An antibody Fv against a bacterial HigA2-like helix-turn-helix protein

The surface we are looking at is mostly helical, with a hydrophobic patch on one side and a polar, arginine-rich stretch running into a loop on the other. It belongs to a bacterial HigA2-like helix-turn-helix domain-containing protein, and our binder, an antibody Fv, covers both parts. All the structures and binding outcomes here are computational estimates, and none has been measured.

Here is the target: MSEEQFELVQGSGNVYRDFGDVDADVRQAKALLAAEIIKVLEKEDLSTRDAQVRTGINHSEFVQIRRANLGRFTIDRLISILGSLNQQVEITITTYPRPTDSSPMAS

And here is the starting Fv: VH: DVKLVESGGGLVKLGGSLKLSCAASGFTISEYAMSWVRQTPEKRLELVATIIAIGGFTYHPDTMKGRFTISRDNAKNTLYLQMSSLKSEDTALYYCARADEDDPDLMDYWGQGTTLTVSS VL: DVVMTQTPLSLPVSLGDPASISCRSSQSLVDSNGDTYLHWYLQKPGQSPKLLIYKASNRFSGVPDKFSGSGSGTDFTLKISRVEAEDQGVYFCSQVYDDPITFGGGTKLEIK

Co-folded model of the target and the binder:
Amino acid sequence: MSEEQFELVQGSGNVYRDFGDVDADVRQAKALLAAEIIKVLEKEDLSTRDAQVRTGINHSEFVQIRRANLGRFTIDRLISILGSLNQQVEITITTYPRPTDSSPMAS
Amino acid sequence: DVKLVESGGGLVKLGGSLKLSCAASGFTISEYAMSWVRQTPEKRLELVATIIAIGGFTYHPDTMKGRFTISRDNAKNTLYLQMSSLKSEDTALYYCARADEDDPDLMDYWGQGTTLTVSS
Amino acid sequence: DVVMTQTPLSLPVSLGDPASISCRSSQSLVDSNGDTYLHWYLQKPGQSPKLLIYKASNRFSGVPDKFSGSGSGTDFTLKISRVEAEDQGVYFCSQVYDDPITFGGGTKLEIK
């Protein structure tokens, strides 16, 4: 399994771009951070209430993260939650020009 | 054009196994959270399982854990529910549901359902 | 599990009259940000359930404004300002605050 701590955006893997969503990159970043939180909970066999005890963060936030209900969360919040779970986050940013063909891009 | 068609239901004996299918069209199944929800003969609704778009993580209530497994085949655009160790309380109409694009807890498209009857 | 209790179980209503359906949860559904994790579904006769109200008070796309949701903490209400024949069916509340997602027992609304 890959040891990558965090992926920014994968073109074919970003489902939000397939919907033409103007916030696709932000939503993909949240999804990747949420996936890392879920992995920690599974690796350490933590219930959402165990996570609350460890972090002081209400268990309902972990429930929503496990379900990928991420609209209420910012990238900052998700990184902070990972930090509360004793995880170090490294972010690498790579940008490309948007494709100029017929793609229905917002902007 | 979103369409969900469940199949594979039927009559099964106590302790038996069955696999339900949900054929999706009009959208790509891997891009949405997908759920199985059952409706008992008493008309109560119960979540059975969810598979989310992110990483294909799955969620099962404790009462379903170990007996029911949600999965999907992206090439066939089809969702599955593998059921084993069936009990009489598993008799129900099983719906396939697609989540809202933004909120996987908001099930906005449902199929017609397929009926499972567990007999002694 | 969070227990969701709906009242009444059966609600006969005269055509054109308002209707009110109650849903009570065994624990608070409000998070620290003030968001409320309660949804309402309508299952019309012979159909599968359809989303009506999300997060206690927000109408889902295409839902007429005669439907309104309110409530806080553990007590929630769905109101229909003027009942029509097409509003008949079983109304379910659902909590998504805690695992597992649970549903109320349903309220059957009928024109009398």
């Amino acid at each position: 399994m890959s040891e990558e701590q965090f992926e920014l955006v994968q073109g074919s893997g970003n489902v939000y771009r397939d919907f033409g969503d103007v916030d696709a990159d932000v939503r993909q970043a949240k999804a990747l951070l949420a996936a890392e939180i879920i992995k920690v909970l599974e690796k350490e066999d933590l219930s959402t209430r165990d996570a609350q005890v460890r972090t002081g963060i209400n268990h309902s936030e972990f429930v929503q993260i496990r379900r990928a209900n991420l609209g209420r969360f910012t990238i900052d919040r998700l990184i902070s939650i990972l930090g509360s779970l004793n995880q170090q986050v490294e972010i690498t940013i790579t940008t490309y020009p948007r494709p100029t063909d017929s793609s229905p891009m917002a902007s | 054009d979103v369409k969900l068609v469940e199949s594979g239901g039927g009559l099964v004996k106590l302790g038996g196994s069955l696999k339900l299918s949900c054929a999706a069209s009009g959208f790509t199944i891997s891009e949405y959270a997908m759920s199985w929800v059952r409706q008992t003969p008493e008309k109560r609704l119960e979540l059975v399982a969810t598979i989310i778009a992110i990483g294909g993580f799955t969620y099962h209530p404790d009462t379903m854990k170990g007996r029911f497994t949600i999965s999907r085949d992206n090439a066939k655009n089809t969702l599955y529910l593998q059921m084993s160790s069936l009990k009489s309380e598993d008799t129900a109409l099983y719906y396939c549901a697609r989540a809202d694009e933004d909120d996987p807890d908001l099930m906005d498209y449902w199929g017609q359902g397929t009926t499972l009857t567990v007999s002694s | 599990d969070v227990v969701m209790t709906q009242t009444p179980l059966s609600l006969p209503v005269s055509l054109g009259d308002p209707a009110s359906i109650s849903c009570r949860s065994s624990q608070s559904l409000v998070d620290s940000n003030g968001d409320t994790y309660l949804h309402w579904y309508l299952q019309k006769p012979g159909q599968s359930p359809k989303l009506l109200i999300y997060k206690a008070s927000n109408r889902f796309s295409g839902v007429p404004d005669k439907f309104s949701g309110s409530g806080s903490g553990t007590d929630f209400t769905l109101k229909i300002s003027r009942v029509e024949a097409e509003d008949q069916g079983v109304y379910f509340c659902s909590q998504v605050y805690d695992d597992p997602i649970t549903f109320g027992g349903g309220t059957k609304l009928e024109i009398k």

Numbering runs sequentially along each chain, without an antibody numbering scheme. Binder residues always carry VH or VL, and residues without a chain label are the target's.

At the start, VH Ile54 and VH Phe57 in CDR-H2 cover the patch around Ala31, Ala35 and Ile38, while CDR-H3 lies by Ala68 and Asn69. CDR-L1 faces Arg72, and CDR-L3 reaches Arg49, Gln64 and Arg67. Each trial alters the working design, meaning the best one so far, and is compared with it.

Trial 1. We begin with VH E101P/VL Y37F, and predicted affinity is about the same. In CDR-H3, VH Glu101 rests against Phe19, whereas the proline only grazes Tyr16 and Ala68. In CDR-L1, VL Tyr37 lies against Gln64 and hydrogen-bonds to Arg72. Phenylalanine lacks the hydroxyl for that bond, but its ring touches both residues. The hydroxyl may be dispensable, although the two changes could be offsetting each other. We keep the starting design.

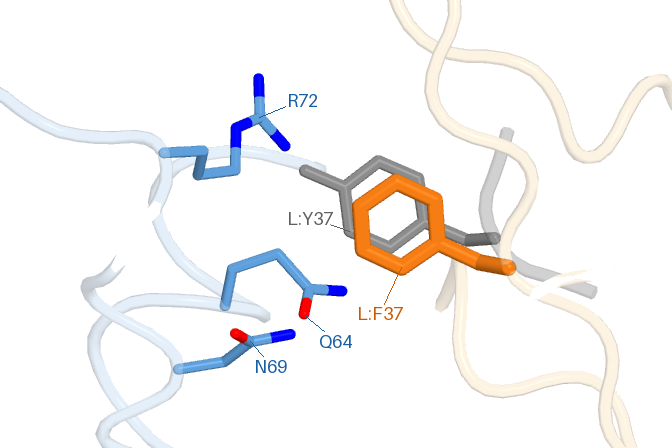
VL Y37F beside Gln64, Asn69 and Arg72, with the old side chain in gray, the new one in orange and target residues in blue. In every panel, a dashed line is a polar contact in that particular model; the text goes by what most predictions agree on, which may be fewer bonds.

Trial 2. VL N33D, in CDR-L1, is expected to enhance affinity. The asparagine hardly reaches Arg72, but aspartate, nearly the same shape and negatively charged, settles against it and forms a salt bridge. Its neighbors join in, with new hydrogen bonds from VL Ser32 to Arg72 and from VL Asp31 to Ser60. The added charge probably draws the loop and the arginine together. This becomes the working design.

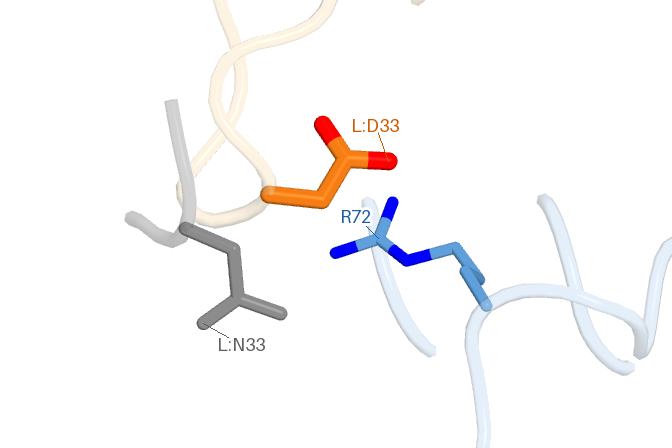
VL N33D beside the target's Arg72.

Trial 3. With VH D105N, in CDR-H3, predicted affinity is much higher. In the working design, VH Asp105 forms a salt bridge with Arg67. The asparagine gives up the charge and hydrogen-bonds to both Gln64 and Arg67. Why might a neutral residue suit an arginine's neighborhood? An amide can donate as well as accept hydrogen bonds, and it costs less to strip of water. It may also ease the crowding of negative charge among the Fv's acidic loops. We carry this change forward.

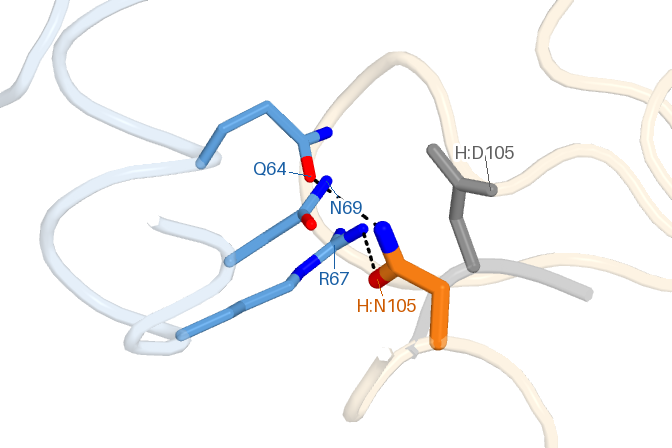
VH D105N with the target's Gln64, Arg67 and Asn69.

Trial 4. VL Y37G is inferior by the score. The tyrosine's contact with Gln64 and its hydrogen bond to Arg72 disappear, and glycine offers nothing lasting in return. VL Asp31 also loses Ser60, and VH Pro104 loses Ala68. Since phenylalanine was tolerated in the first trial, albeit with a second change, the ring's bulk seems to matter more than the hydroxyl. The tyrosine stays.

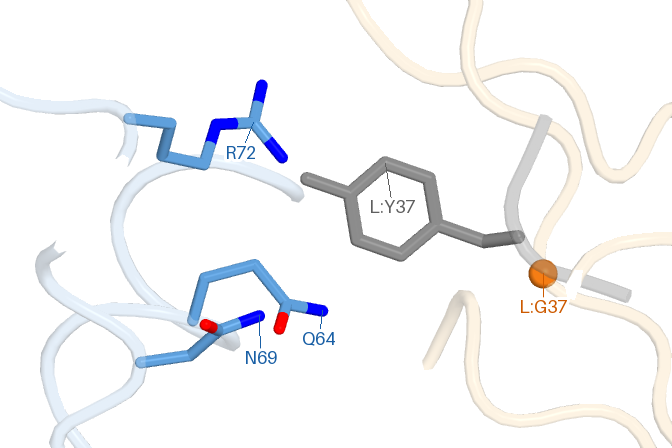
VL Y37G with the target's Gln64, Asn69 and Arg72.

Trial 5. Next comes VH I52E/VL Y97L, which is superior by the score. In CDR-H2, VH Ile52 touches Arg67. Glutamate keeps that contact and adds a salt bridge to Arg66, a natural partner for an acid. In CDR-L3, leucine lies against Ser60 as the tyrosine did, and its backbone now hydrogen-bonds to Gln64. Elsewhere, VH Tyr59 meets Arg66 and VL Tyr37 gains a hydrogen bond to Asn69. We cannot divide the credit between the changes, and both enter the working design.

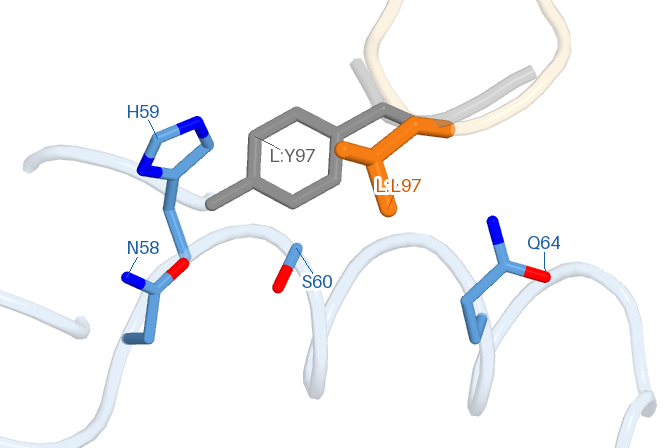
VL Y97L with the target's Asn58, His59, Ser60 and Gln64.

Trial 6. VL V96G, in CDR-L3, is expected to reduce affinity sharply. VL Val96 hydrogen-bonds to Gln64 and Arg67 through its backbone, so you might think its side chain expendable. Yet with glycine, the complex cannot be modelled reliably, and we have no new contacts to read. Branched valine restricts the backbone while glycine frees it, so the side chain may be holding the loop in shape. We keep the valine.

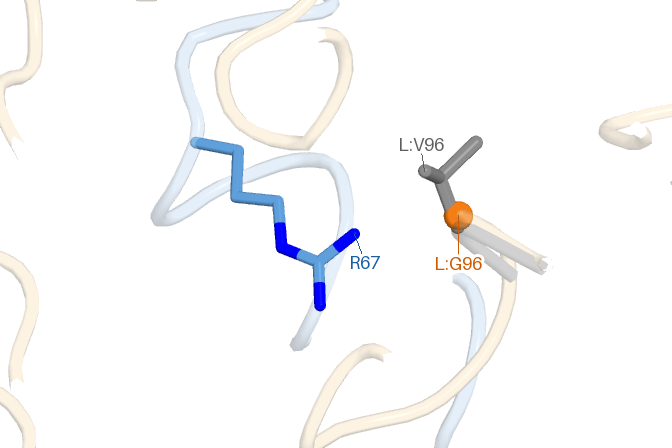
VL V96G near the target's Arg67, with the variant laid onto the earlier design's pose.

Trial 7. For VH E101K/VL V96G, predicted affinity is much lower. VH Glu101 has no persistent target contact by now, while VL Val96 supplies the backbone bonds to Gln64 and Arg67. Again, no trustworthy placement emerges. The glycine alone does this much, so we learn little about the lysine, and neither change is kept.

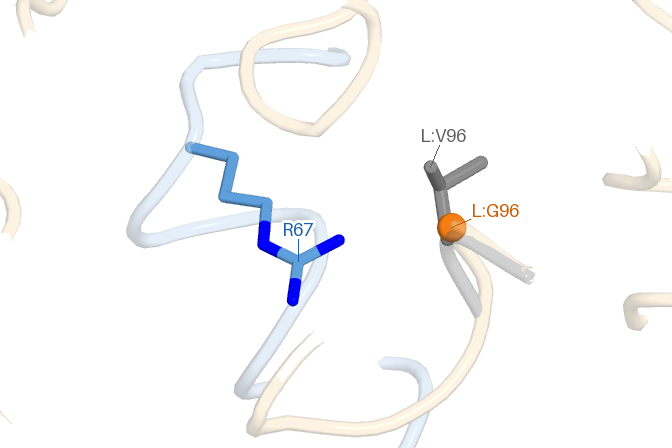
VL V96G near the target's Arg67, shown by overlaying the variant on the earlier design's pose.

Trial 8. VL P100D, also in CDR-L3, is expected to reduce affinity. The proline only brushes Arg67, and the aspartate finds no stable partner. The effects show up elsewhere: VL Asp99 gains a hydrogen bond to Thr48, but VL Leu97 loses its backbone bond to Gln64, VH Phe57 loses Ala35, and VH Tyr59 loses Arg66. Proline's rigid ring probably sets the loop's shape, and with it how the Fv sits. The working design stands.

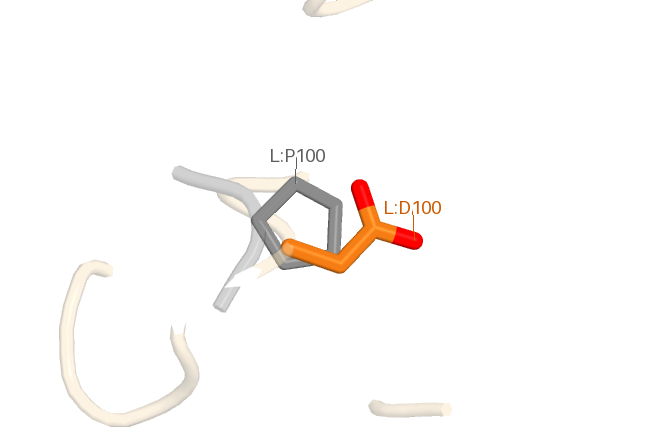
VL P100D, with no target residue close enough to be drawn.

Trial 9. VH N105D/VL D33N restores two starting residues and is far inferior by the score. VH Asp105 hydrogen-bonds to Asn69 in place of Gln64 and Arg67. VL Asn33 still touches Arg72 but cannot form the salt bridge, and the hydrogen bonds from VL Ser32 to Arg72 and VL Asp31 to Ser60 go too. Net charge is unchanged, which suggests that where the acid sits is what counts. We keep neither reversal.

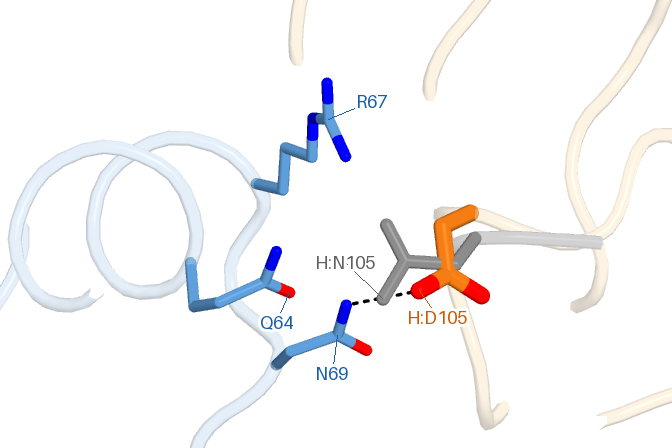
VH N105D with the target's Gln64, Arg67 and Asn69.

Trial 10. With VL D35N/V96G, predicted affinity falls a long way. VL residue 35, in CDR-L1, makes no sustained target contact as aspartate or asparagine. The Fv settles in a different position, where VL Gly96 keeps the backbone bond to Arg67 but loses the one to Gln64. That fits a loosened CDR-L3, though the asparagine's own effect remains unknown. We set both changes aside.

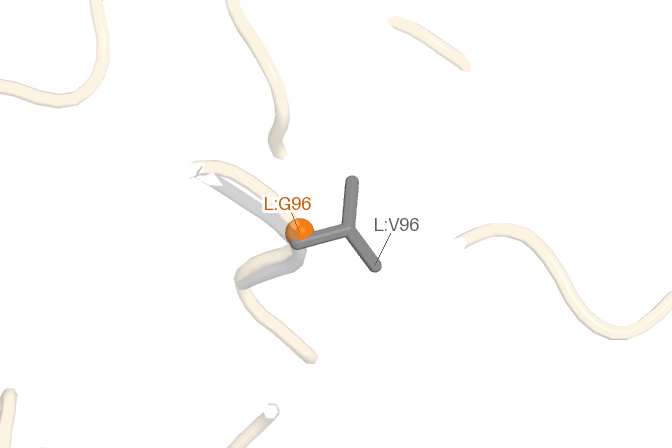
VL V96G with the old binder laid onto the new pose, and no target residue near enough to draw.

Trial 11. VL D31S leaves predicted affinity essentially unchanged. The aspartate hydrogen-bonds to Ser60 and forms a salt bridge with Arg72, while serine makes only a hydrogen bond to Arg72. Presumably, with VL Asp33 already pairing with that arginine, a small polar residue is enough here. With nothing gained, VL Asp31 stays.

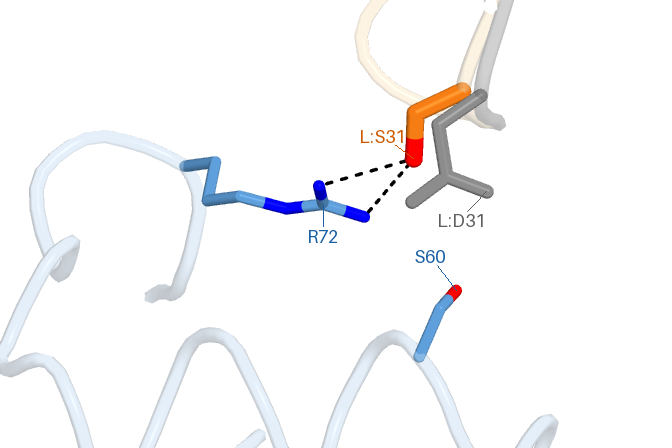
VL D31S with the target's Ser60 and Arg72.

Trial 12. VH I54L/N105D is expected to reduce affinity greatly. Leucine keeps the isoleucine's contacts with Ala31, Ala35 and Ala68 and adds Ala34, so the patch remains covered. VH Asp105 again trades Gln64 and Arg67 for Asn69, and VL Tyr37 loses its own bond to Asn69. The third trial makes the aspartate the likely cause, but leucine is not tested alone. Neither is carried forward.

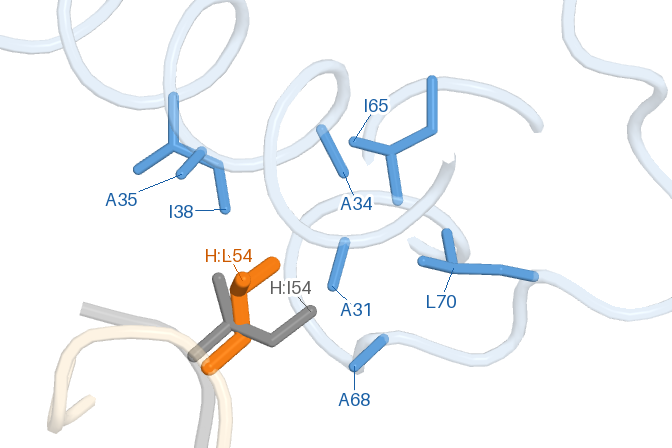
VH I54L among the target's Ala31, Ala34, Ala35, Ile38 and Ala68.

Trial 13. By the score, VL L97Q is about level with the working design. Glutamine gives up the leucine's contact with Ser60, and the Fv moves on the target, but the backbone hydrogen bond to Gln64 survives. This position appears to work mainly through its main chain, with some freedom in the side chain. We stay with leucine.

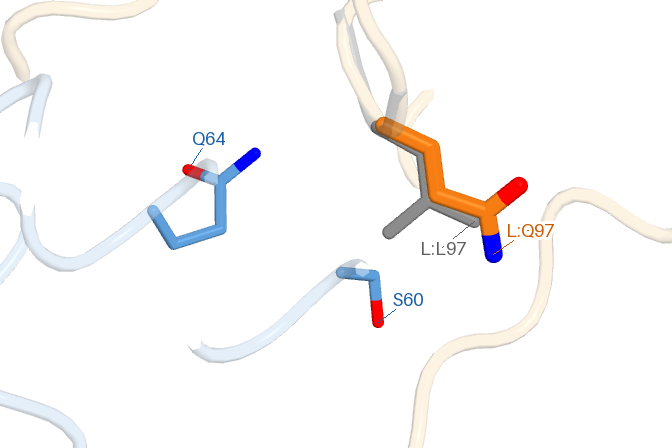
VL L97Q with the target's Ser60 and Gln64.

Trial 14. Predicted affinity is lower for VL D31W/V96Y. Tryptophan lies against Glu61, Gln64 and Phe73, replacing the aspartate's bonds to Ser60 and Arg72. VL Tyr96 keeps the valine's backbone bonds to Gln64 and Arg67. Around them, VL Asp33 and VL Tyr37 lose their polar bonds to Arg72, and VL Asp98 loses its backbone bond to Arg67. Serine was tolerated at VL 31, so added bulk seems a likelier cause than lost charge, but either ring could be responsible. The working design is unchanged.

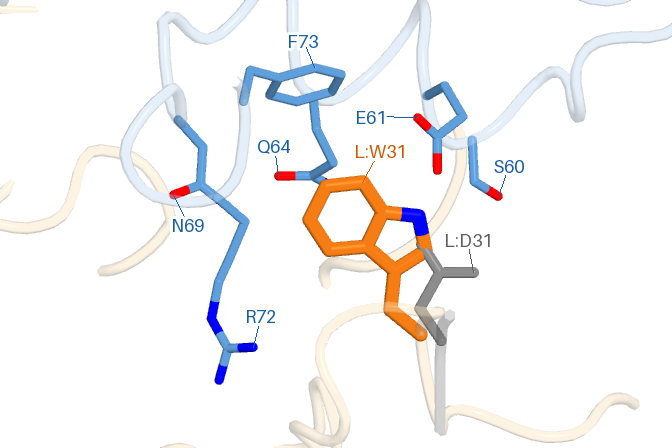
VL D31W with the target's Ser60, Glu61, Gln64, Arg72 and Phe73.

Trial 15. VH E52P proves inferior by the score. The glutamate lies along Arg66 and Arg67 and forms a salt bridge with Arg66, which proline scarcely reaches. The Fv shifts, VH Ile54 loses Ala35, and VL Tyr37 loses Asn69. This supports a role for the acid, although proline may also distort CDR-H2. We keep the glutamate.

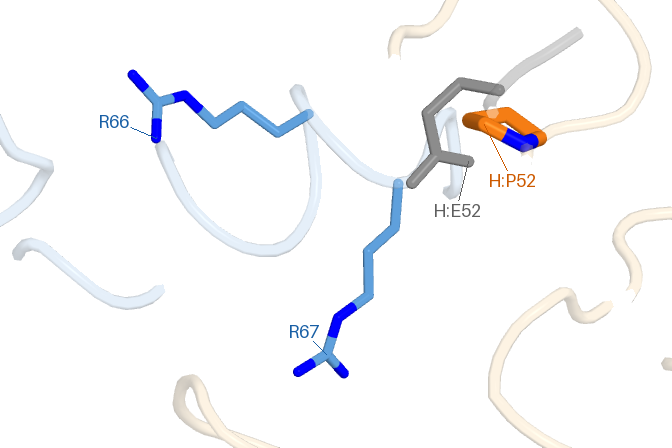
VH E52P with the target's Arg66 and Arg67.

Trial 16. With VL P100V, we expect a large reduction in affinity. Valine, like proline, only skims Arg67. VL Asp99 gains hydrogen bonds to Thr48 and Arg67, but VL Leu97 loses its bond to Gln64, and VH Phe57 loses Ala35 and Lys39. An acid and a hydrophobe now give similar disruptions, pointing to proline's backbone constraint. The contacts do not clearly explain the size of this drop. Proline stays.

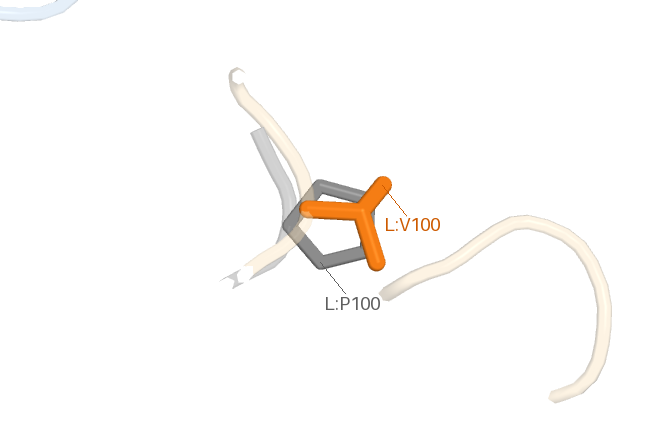
VL P100V, with no target residue within drawing range.

Trial 17. VH N105D/VL P100V has a much lower predicted affinity. VH Asp105 bonds to Asn69 instead of Gln64 and Arg67, and VL Val100, like proline, makes only glancing contact with Arg67. VL Asp99 again finds Thr48, while VH Phe57 loses Ala35 and VH Tyr59 loses Arg66. Each of these residues is disfavored in a separate comparison, so both probably contribute. Neither is kept.

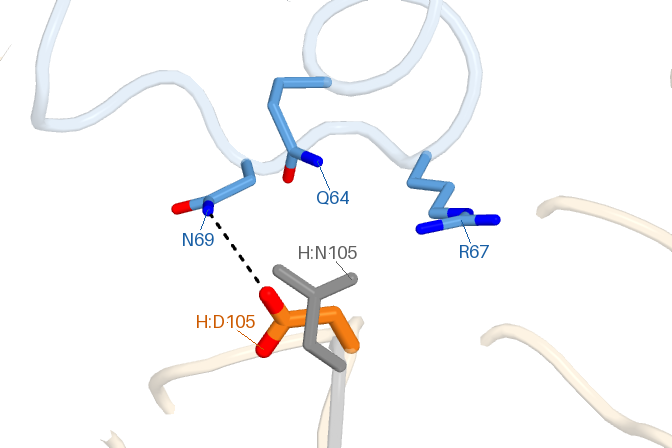
VH N105D near the target's Gln64, Arg67 and Asn69.

The best design overall is the one from trial 5, carrying VH I52E/D105N and VL N33D/Y97L. Its predicted affinity is far higher than the starting design's, and its interface is modelled with confidence.

Here is its sequence: VH: DVKLVESGGGLVKLGGSLKLSCAASGFTISEYAMSWVRQTPEKRLELVATIEAIGGFTYHPDTMKGRFTISRDNAKNTLYLQMSSLKSEDTALYYCARADEDDPNLMDYWGQGTTLTVSS VL: DVVMTQTPLSLPVSLGDPASISCRSSQSLVDSDGDTYLHWYLQKPGQSPKLLIYKASNRFSGVPDKFSGSGSGTDFTLKISRVEAEDQGVYFCSQVLDDPITFGGGTKLEIK

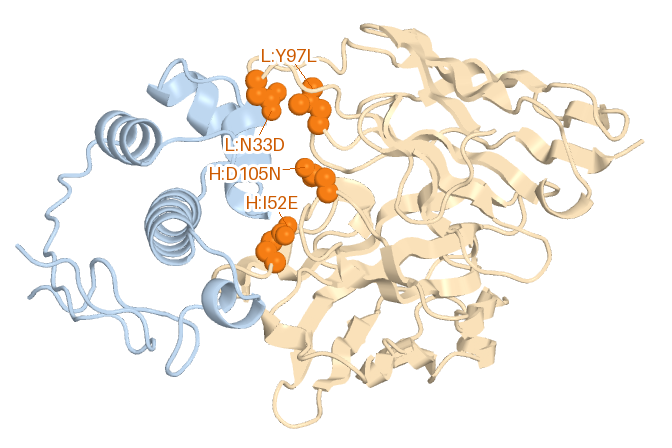
The whole final complex, with the target in pale blue, the binder in pale orange and side chains that differ from the start as orange spheres.

So what does this target want? The predictions favor acids placed at particular arginines: VL Asp33 at Arg72 and, with less direct evidence, VH Glu52 at Arg66. VL Asp98 pairs with Arg49, and VL Asp99 with Arg66 and Arg67, though neither is varied here. Between Gln64 and Arg67, the preference is for a neutral amide, VH Asn105. The helical patch is covered by hydrophobic VH Ile54 and VH Phe57, and Gln64 seems to want an aromatic ring at VL 37.

The predictions also favor a firmly shaped CDR-L3, with VL Val96 and VL Pro100 apparently positioning its backbone for Gln64 and Arg67. There is some latitude for serine at VL 31 and glutamine at VL 97. They argue against aspartate at VH 105, proline at VH 52, glycine at VL 37 or VL 96, large rings at VL 31 and VL 96 together, and replacing VL Pro100, however little it touches the target.